Mutating an antibody Fv against a RelE/ParE family toxin

The target is a type II toxin-antitoxin system RelE/ParE family toxin from Hyphomicrobiales, possibly one domain of it.

Target sequence: MARLLFTQAARADLADAVNWYDTHAPHVVPQFRDALRSALIRIAENPKQFPPALKNTRRALLRRFPYILVFREMHDAVYVVAVFHTSRDPLIWKRRS

Starting Fv, numbered sequentially along each chain: VH: QVQLVQSGAEVKKPGSSVKVSCKASGYTVTDLEINWVRQAPGQGLEWIGQIIPADGITNYNAKFQGRVTITVDKSTTTAYMELSSLRSEDTAVYFCAGRPLGRGSSERYYWGQGTTVTVSS VL: DIQMTQSPSSLSASVGDRVTITCKASQDVIKYLAWYQQKPGKAPKFLIYYASNRAWGVPDRFSGSGSGTDFTLTISSLQPEDFATYFCQQEISLPSTFGQGTKLEIK

Here is the predicted structure of the unmutated complex.
């Protein structure tokens, strides 16, 4: 199982997503957190199962939620660099390292 | 056996800078993830930032962004942390800690002895 | 930032006792949780990684458990050298953050 690390930018993205659900559909927040946990475990177990994206990254779509995790494999860790709604411009995270 | 040996204690005036060194032995510094952590008197531990030379990565706690620089000198196998615009609340013991890179290395994490930095007028 | 909260802040126990210390994360850290022992004037000593794995050379009386937000460090038979302050640390999110510490005093 790989080390997982959220960048500060990705943590902020996640906080924004949770806050949106907490404001508009608070009963969904637990299911969103469960979907996130499931995706993170799958990424940590086998990051290469997920399709490539820009800048040497991969992307994982959350089950039942319109959110994508963008992550990069580094020396012996996987960095989650972005968490985006599928309707957003995929280039928003492009400047992140 | 891996050791991280840090530079000696420093007394500094507010507004000045300090540069703490952390020399690795038993590993080259480029084979480590180096983290810097401080501990103010009677307080808990606070992560300052990291450098991962193998991946070309430097990350800082936003609390210190703009005041801290973490670097490595590969020829001397030494890491450095420089903190500028010092304030009295920066008085602390500063630790470097090195995590070996690679699979099977997760069970080891080496800490330097600490460097006391005192900031007083 | 992910806040780490330890309980209790301090405790007293006798040699041979079973001691538990808890750590709660403000957000899910899965199992990316480490434990450290620190004696006065010394650097922290790496005890547990990934919530439950003992670090190199750590005696088997130390064990960790938990996943998600709730974690426990257990010392199964307390020894005189175990008096110290214990810290948890989450290692999934930058900045990495530590619990406030639990001071273990031996009677």
């Amino acid at each position: 199982m790989a080390r997982l690390l959220f960048t500060q930018a990705a943590r902020a993205d996640l906080a924004d997503a949770v806050n949106w659900y907490d404001t508009h559909a608070p009963h969904v927040v637990p299911q969103f957190r469960d979907a996130l946990r499931s995706a993170l475990i799958r990424i940590a177990e086998n990051p290469k199962q997920f399709p490539p994206a820009l800048k040497n990254t991969r992307r994982a779509l959350l089950r039942r939620f319109p959110y994508i995790l963008v992550f990069r494999e580094m020396h012996d860790a996987v960095y989650v660099v972005a968490v985006f709604h599928t309707s957003r411009d995929p280039l928003i995270w492009k400047r992140r390292s | 056996q891996v050791q991280l040996v840090q530079s000696g204690a420093e007394v500094k005036k507010p507004g000045s800078s300090v540069k703490v060194s952390c020399k690795a032995s038993g590993y080259t510094v480029t084979d480590l993830e180096i983290n810097w952590v401080r501990q103010a008197p009677g307080q808990g531990l606070e992560w300052i930032g990291q450098i991962i030379p193998a991946d070309g990565i430097t990350n800082y706690n936003a609390k210190f962004q703009g005041r801290v620089t973490i670097t490595v000198d590969k020829s001397t196998t030494t890491a450095y942390m420089e903190l500028s615009s010092l304030r009295s609340e920066d008085t602390a013991v500063y630790f470097c800690a090195g995590r070996p890179l690679g699979r099977g290395s997760s069970e080891r994490y080496y800490w330097g002895q600490g460097t006391t930095v005192t900031v007083s007028s | 930032d992910i806040q780490m909260t330890q309980s209790p802040s301090s405790l007293s126990a006798s040699v041979g006792d079973r001691v538990t210390i808890t750590c709660k994360a403000s957000q899910d850290v899965i199992k990316y949780l480490a434990w450290y022992q620190q004696k006065p004037g010394k650097a922290p000593k790496f005890l547990i990684y990934y919530a439950s794995n003992r670090a190199w050379g750590v005696p088997d009386r130390f064990s960790g458990s938990g996943s998600g937000t709730d974690f426990t460090l257990t010392i199964s038979s307390l020894q005189p050298e175990d008096f110290a302050t214990y810290f948890c640390q989450q290692e999934i999110s930058l900045p990495s953050t530590f619990g406030q510490g639990t001071k273990l005093e031996i009677k």

All structures and binding effects here are model predictions, so experiments might show something different.

Round 1. The baseline, meaning the best design so far, begins as the starting Fv. VL Y32I replaces a CDR-L1 tyrosine that rests against target Ala2, Arg3 and Leu4 and hydrogen-bonds to the Ala2 backbone. Would dropping it from the panel mean missing a better predicted binder? Result: No, drop it; predicted binding declines sharply. The variant has no reliable docked position. Isoleucine probably cannot replace the ring's broad surface or the hydroxyl's reach.

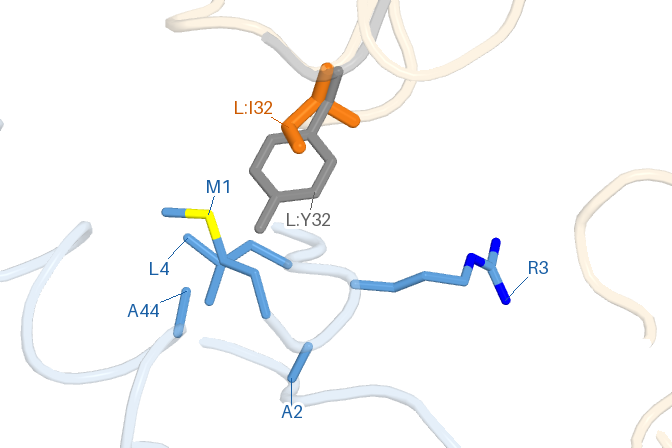
VL Y32I overlaid on the baseline pose near target Met1 to Leu4, with the old side chain gray, the new one orange and target residues blue. These views use one predicted model apiece and draw its polar contacts as dashes; the text goes by what most predictions agree on, which may be fewer bonds.

Round 2. VH G102L adds a side chain to a CDR-H3 glycine whose backbone hydrogen-bonds to target Asp76. Is the variant predicted to bind more strongly? Result: No, far more weakly, so the baseline stands. No dependable complex emerges. The loop may need glycine's small size or its unusual backbone freedom.

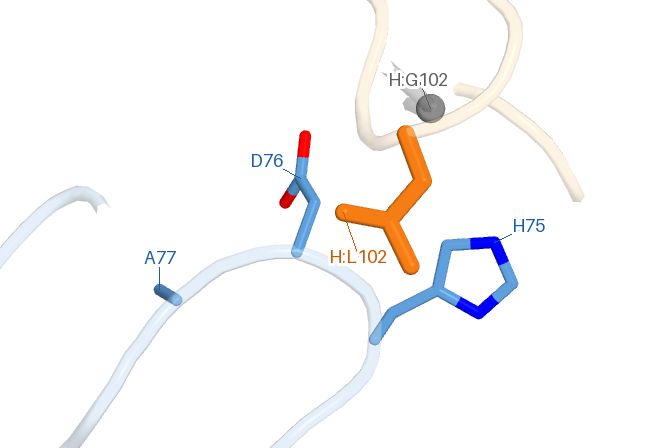
VH G102L overlaid on the baseline pose beside target His75, Asp76 and Ala77.

Round 3. VH P100E changes a CDR-H3 proline that only grazes target Asp76. What is the predicted consequence for binding? Result: Decline. It is large, the docking becomes uncertain, and the proline stays. So faint a contact does not explain this; proline may shape the loop, or glutamate may be repelled by Asp76.

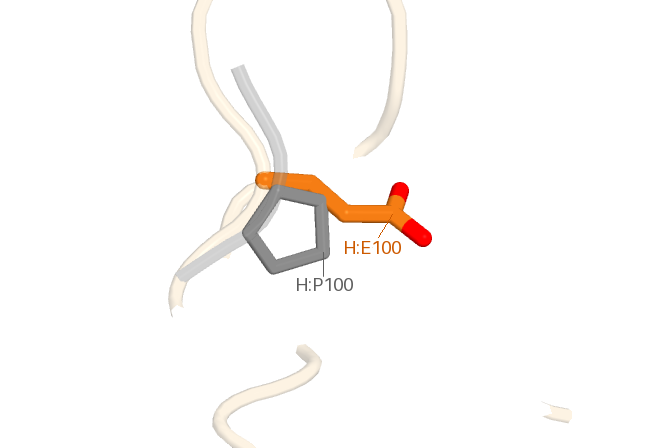
VH P100E overlaid on the baseline pose, with no target residue near enough to draw.

Round 4. VH R99D reverses the charge of a CDR-H3 arginine that lies against target Arg3, itself positive. I'm tempted to skip it. Would I miss a better predicted binder? Result: No, skip it; predicted binding falls steeply. The model finds no convincing placement. Although the charges now look complementary, arginine's long side chain may matter more, as packing surface or as support for the loop.

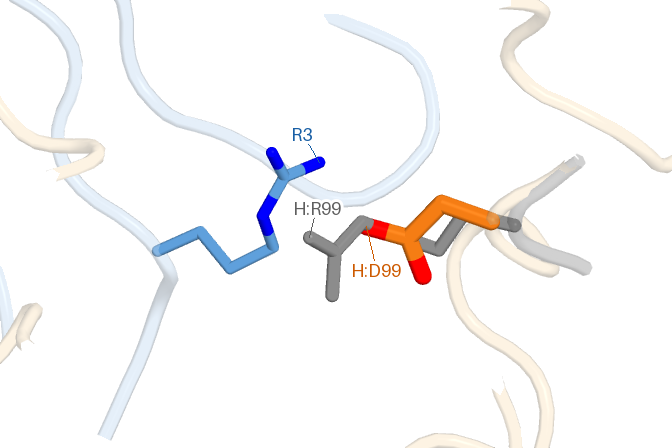
VH R99D overlaid on the baseline pose next to target Arg3.

Round 5. VH G102V puts a smaller, branched residue at the glycine whose backbone bonds to target Asp76. Is this a stronger predicted binder? Result: No, a much weaker one, and the glycine stays. Again the complex cannot be placed reliably. Valine and leucine together suggest little tolerance for bulk or a more restricted backbone here.

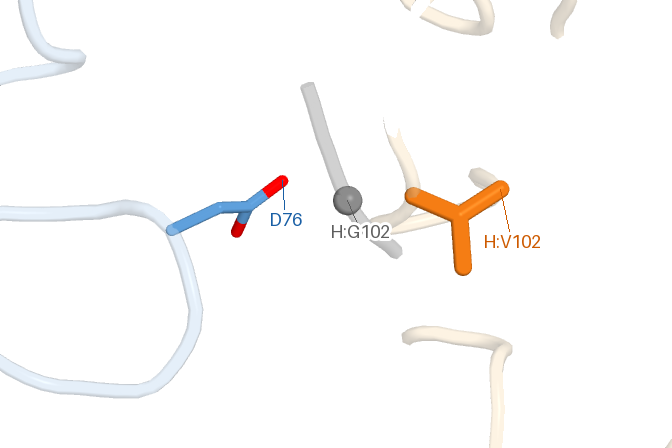
VH G102V overlaid on the baseline pose beside target Asp76.

Round 6. VH R99S swaps the arginine lying against target Arg3 for a small, neutral residue. What verdict describes the predicted effect on binding? Result: Decline. The drop is severe, with no trustworthy pose, and the arginine is kept. Neither reversing nor removing the charge helps, so its structural contribution probably outweighs any repulsion.

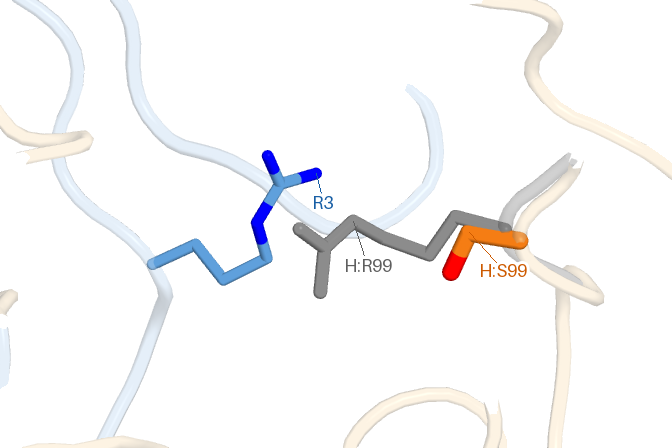
VH R99S overlaid on the baseline pose next to target Arg3.

Round 7. VL S93W replaces a CDR-L3 serine that hydrogen-bonds to target Arg11. If I leave it out, do I miss a better predicted binder? Result: Yes, keep it; predicted binding is far better, and this becomes the baseline. The tryptophan packs against target Phe6, Arg11 and Leu14. Elsewhere, VL Asp1 gains a salt bridge to target Arg11, VL Leu94 packs against target Phe6, and VH Ala62 forms a backbone hydrogen bond to target Gln8. The large ring probably covers a nonpolar patch that serine left open.

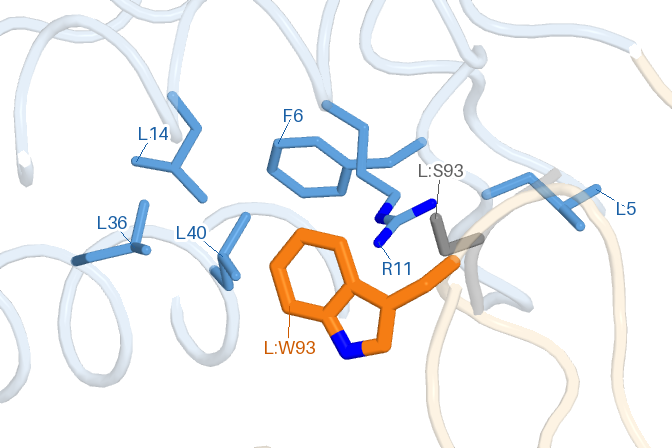
VL S93W among target Phe6, Arg11, Leu14 and Leu40.

Round 8. VH D55Y alters a CDR-H2 aspartate that touches target Met74 and His75 and hydrogen-bonds to the histidine. Does predicted binding get stronger? Result: No, it is weaker, and the aspartate stays. Tyrosine makes the same contacts, so they do not explain the loss. A compact, negative side chain may simply suit this spot better.

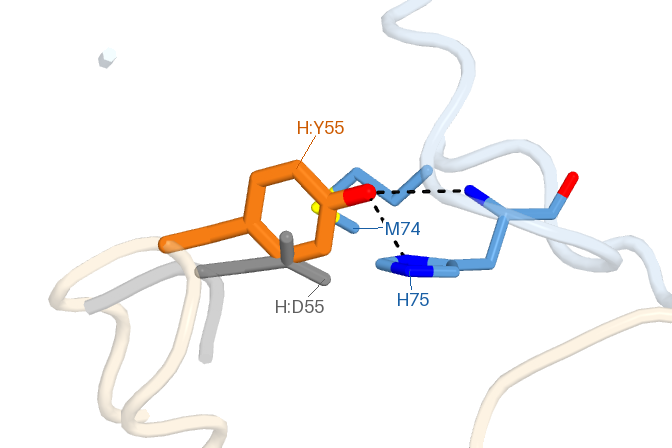
VH D55Y beside target Met74 and His75.

Round 9. VL Y32N puts a small amide in place of the tyrosine, which in this baseline covers target Met1 through Leu4 and bonds to the Ala2 backbone. What happens to predicted binding? Result: Decline. It is a large one, so the tyrosine remains. Asparagine hydrogen-bonds to the target's Leu4 backbone but loses the packing. VL Tyr50 shifts from target Arg3 to Met1, while VL Leu94 loses target Leu5 and VH Ala62 loses target Gln8. With both a nonpolar and a polar substitute faring badly, the aromatic ring seems important.

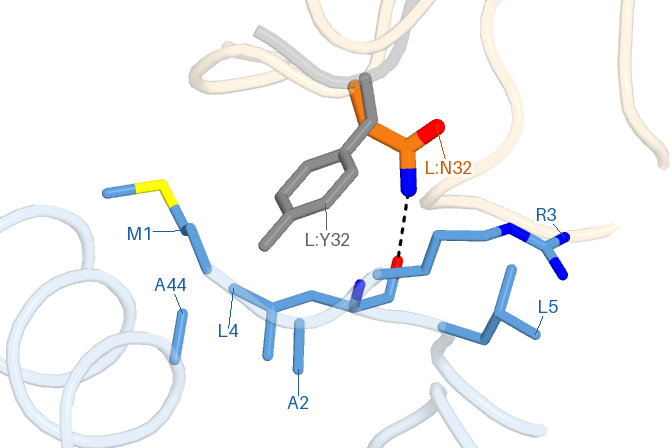
VL Y32N near target Met1 to Leu5.

Round 10. VL I92V shortens a CDR-L3 isoleucine that packs against target Leu4 and pairs backbone to backbone with target Phe6. Would cutting it from the panel cost me a better predicted binder? Result: No, cut it; predicted binding declines. Valine keeps both interactions, though the bond from VH Ala62 to target Gln8 disappears. Isoleucine's extra carbon may give a snugger fit.

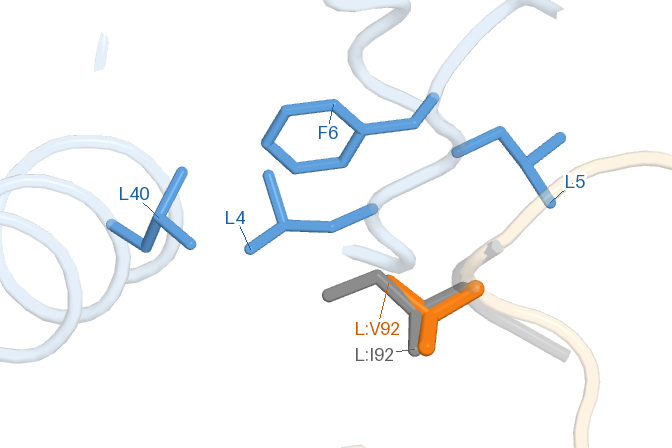
VL I92V near target Leu4, Leu5, Phe6 and Leu40.

Round 11. VH E33S removes a CDR-H1 glutamate that forms a salt bridge with target Arg3. Is the variant a stronger predicted binder? Result: No, it is predicted to bind about as well, and the baseline is unchanged. Serine instead touches and hydrogen-bonds to target Asp76, which VH Ile52 now also contacts. These gains may offset the lost bridge.

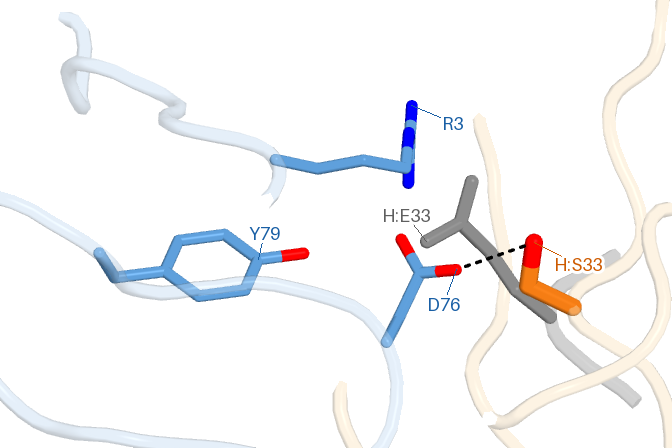
VH E33S with target Arg3, Asp76 and Tyr79.

Round 12. VL I30V trims a CDR-L1 isoleucine resting on target Leu40. Which verdict sums up the predicted change in binding? Result: None. The two designs are about level, and the isoleucine is retained. Valine still reaches Leu40, so either branched nonpolar residue seems sufficient.

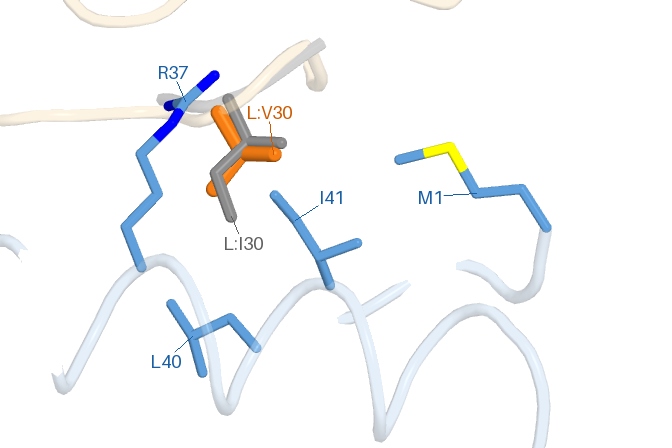
VL I30V near target Arg37, Leu40 and Ile41.

Round 13. VL D28V replaces a CDR-L1 aspartate that lies against target Arg37 and forms a salt bridge with it. Suppose I drop this one: do I miss a better predicted binder? Result: No, predicted binding is about the same, so the baseline holds. Valine hardly reaches Arg37, and VL Ser67 loses its hydrogen bond to that residue. VL Tyr50 leaves target Arg3 and takes over target Met1 from VL Tyr32. The bridge apparently adds little, perhaps because water competes for these charges.

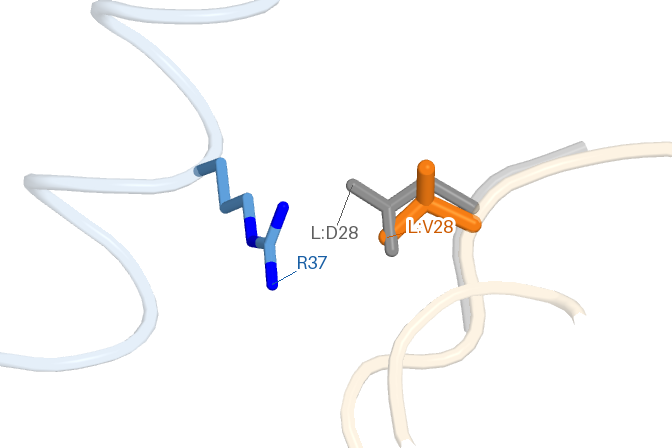
VL D28V next to target Arg37.

Round 14. VH I52L moves the branch point of a CDR-H2 side chain that packs against target Tyr79. Is stronger binding predicted? Result: Yes, stronger, and the mutation joins the baseline. Leucine touches target Met74 as well as Tyr79, and VH Glu33 gains a hydrogen bond to that tyrosine. Branching farther from the backbone probably fits this nonpolar surface better.

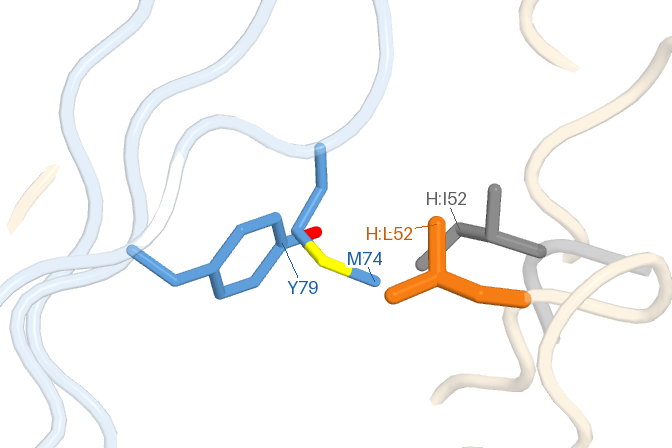
VH I52L beside target Met74 and Tyr79.

Round 15. VH L101G strips the side chain from a CDR-H3 leucine that leans on target His75. How does predicted binding respond? Result: Decline. The baseline keeps its leucine. Glycine only brushes His75, and although VH Pro53 now contacts the histidine, that apparently does not make up for the lost packing.

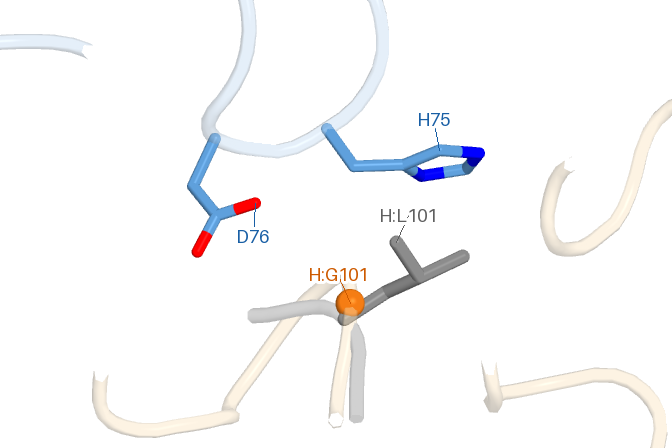
VH L101G near target His75 and Asp76.

Round 16. VH I57F puts an aromatic ring in place of a CDR-H2 isoleucine that touches target Met74. I'm tempted to drop it. Would that mean missing a better predicted binder? Result: Yes, keep it; predicted binding improves, and it enters the baseline. Phenylalanine spans target Met74 and Tyr79. VH Gln50 gains packing against target Tyr79, VH Asp55 against target His75, and VL Tyr50 bonds to the target's Met1 backbone, while VH Glu33 loses its bond to target Tyr79. Fuller coverage of the nonpolar patch is the likely benefit.

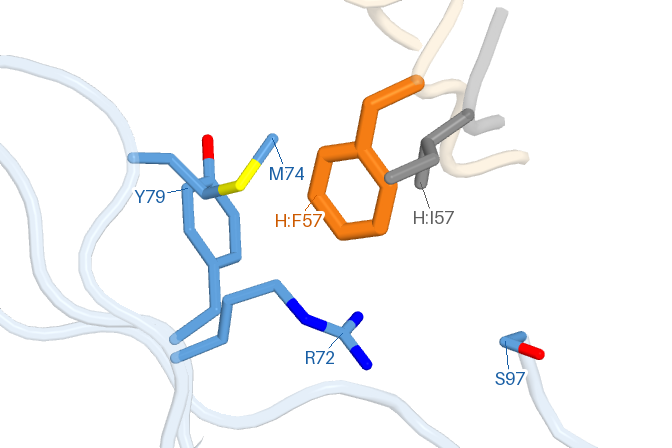
VH I57F with target Arg72, Met74 and Tyr79.

Round 17. VL P95I replaces a CDR-L3 proline that sits against target Gln8. Is the variant predicted to be a stronger binder? Result: No, a far weaker one, and the proline stays. No credible docked arrangement is found. Proline probably holds the loop so that VL Ile92 and Leu94 can pair with the target's Phe6 backbone.

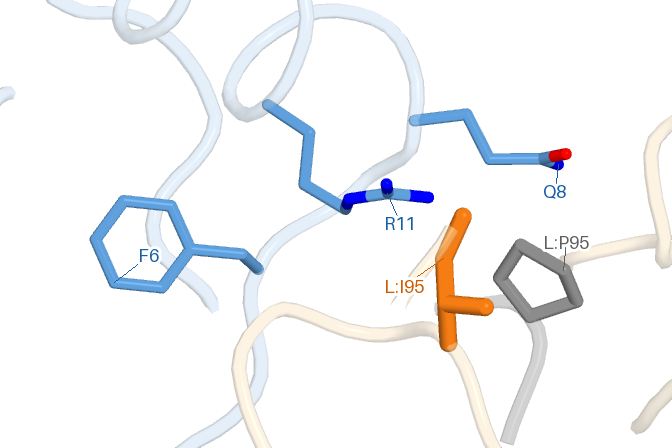
VL P95I overlaid on the baseline pose near target Phe6, Gln8 and Arg11.

The best design carries VL S93W, VH I52L and VH I57F. Its interface is modelled with confidence, and it is predicted to bind far better than the starting Fv.

Final sequence: VH: QVQLVQSGAEVKKPGSSVKVSCKASGYTVTDLEINWVRQAPGQGLEWIGQILPADGFTNYNAKFQGRVTITVDKSTTTAYMELSSLRSEDTAVYFCAGRPLGRGSSERYYWGQGTTVTVSS VL: DIQMTQSPSSLSASVGDRVTITCKASQDVIKYLAWYQQKPGKAPKFLIYYASNRAWGVPDRFSGSGSGTDFTLTISSLQPEDFATYFCQQEIWLPSTFGQGTKLEIK

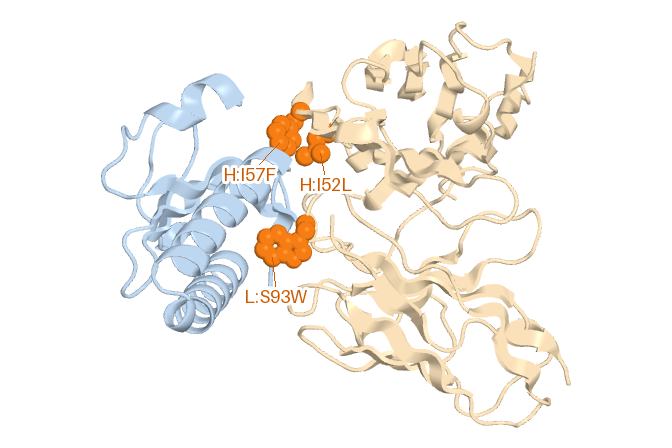
The final complex, with the target pale blue, the binder pale orange and side chains that differ from the start as orange spheres.

Against this target, the predictions favor filling two nonpolar patches. Target Phe6 and Leu14, with neighboring Arg11, suit a large aromatic residue at VL 93. Target Met74 and Tyr79 suit leucine at VH 52 and phenylalanine at VH 57.

They also favor preserving the grip on the target's N-terminal stretch: tyrosine at VL 32 over Met1 to Leu4, isoleucine at VL 92 against Leu4, backbone pairing of VL 92 and 94 with Phe6, and proline at VL 95. In VH, keep Arg99, Pro100 and Gly102, along with Leu101 and Asp55 against target His75.

The salt bridges from VH Glu33 and VL Asp28 appear replaceable, and VL 30 accepts valine or isoleucine. The predictions argue against shrinking the main packing residues, replacing these loop prolines or the glycine, adding an aromatic ring at VH 55, or removing VH Arg99 merely because it sits near a like charge.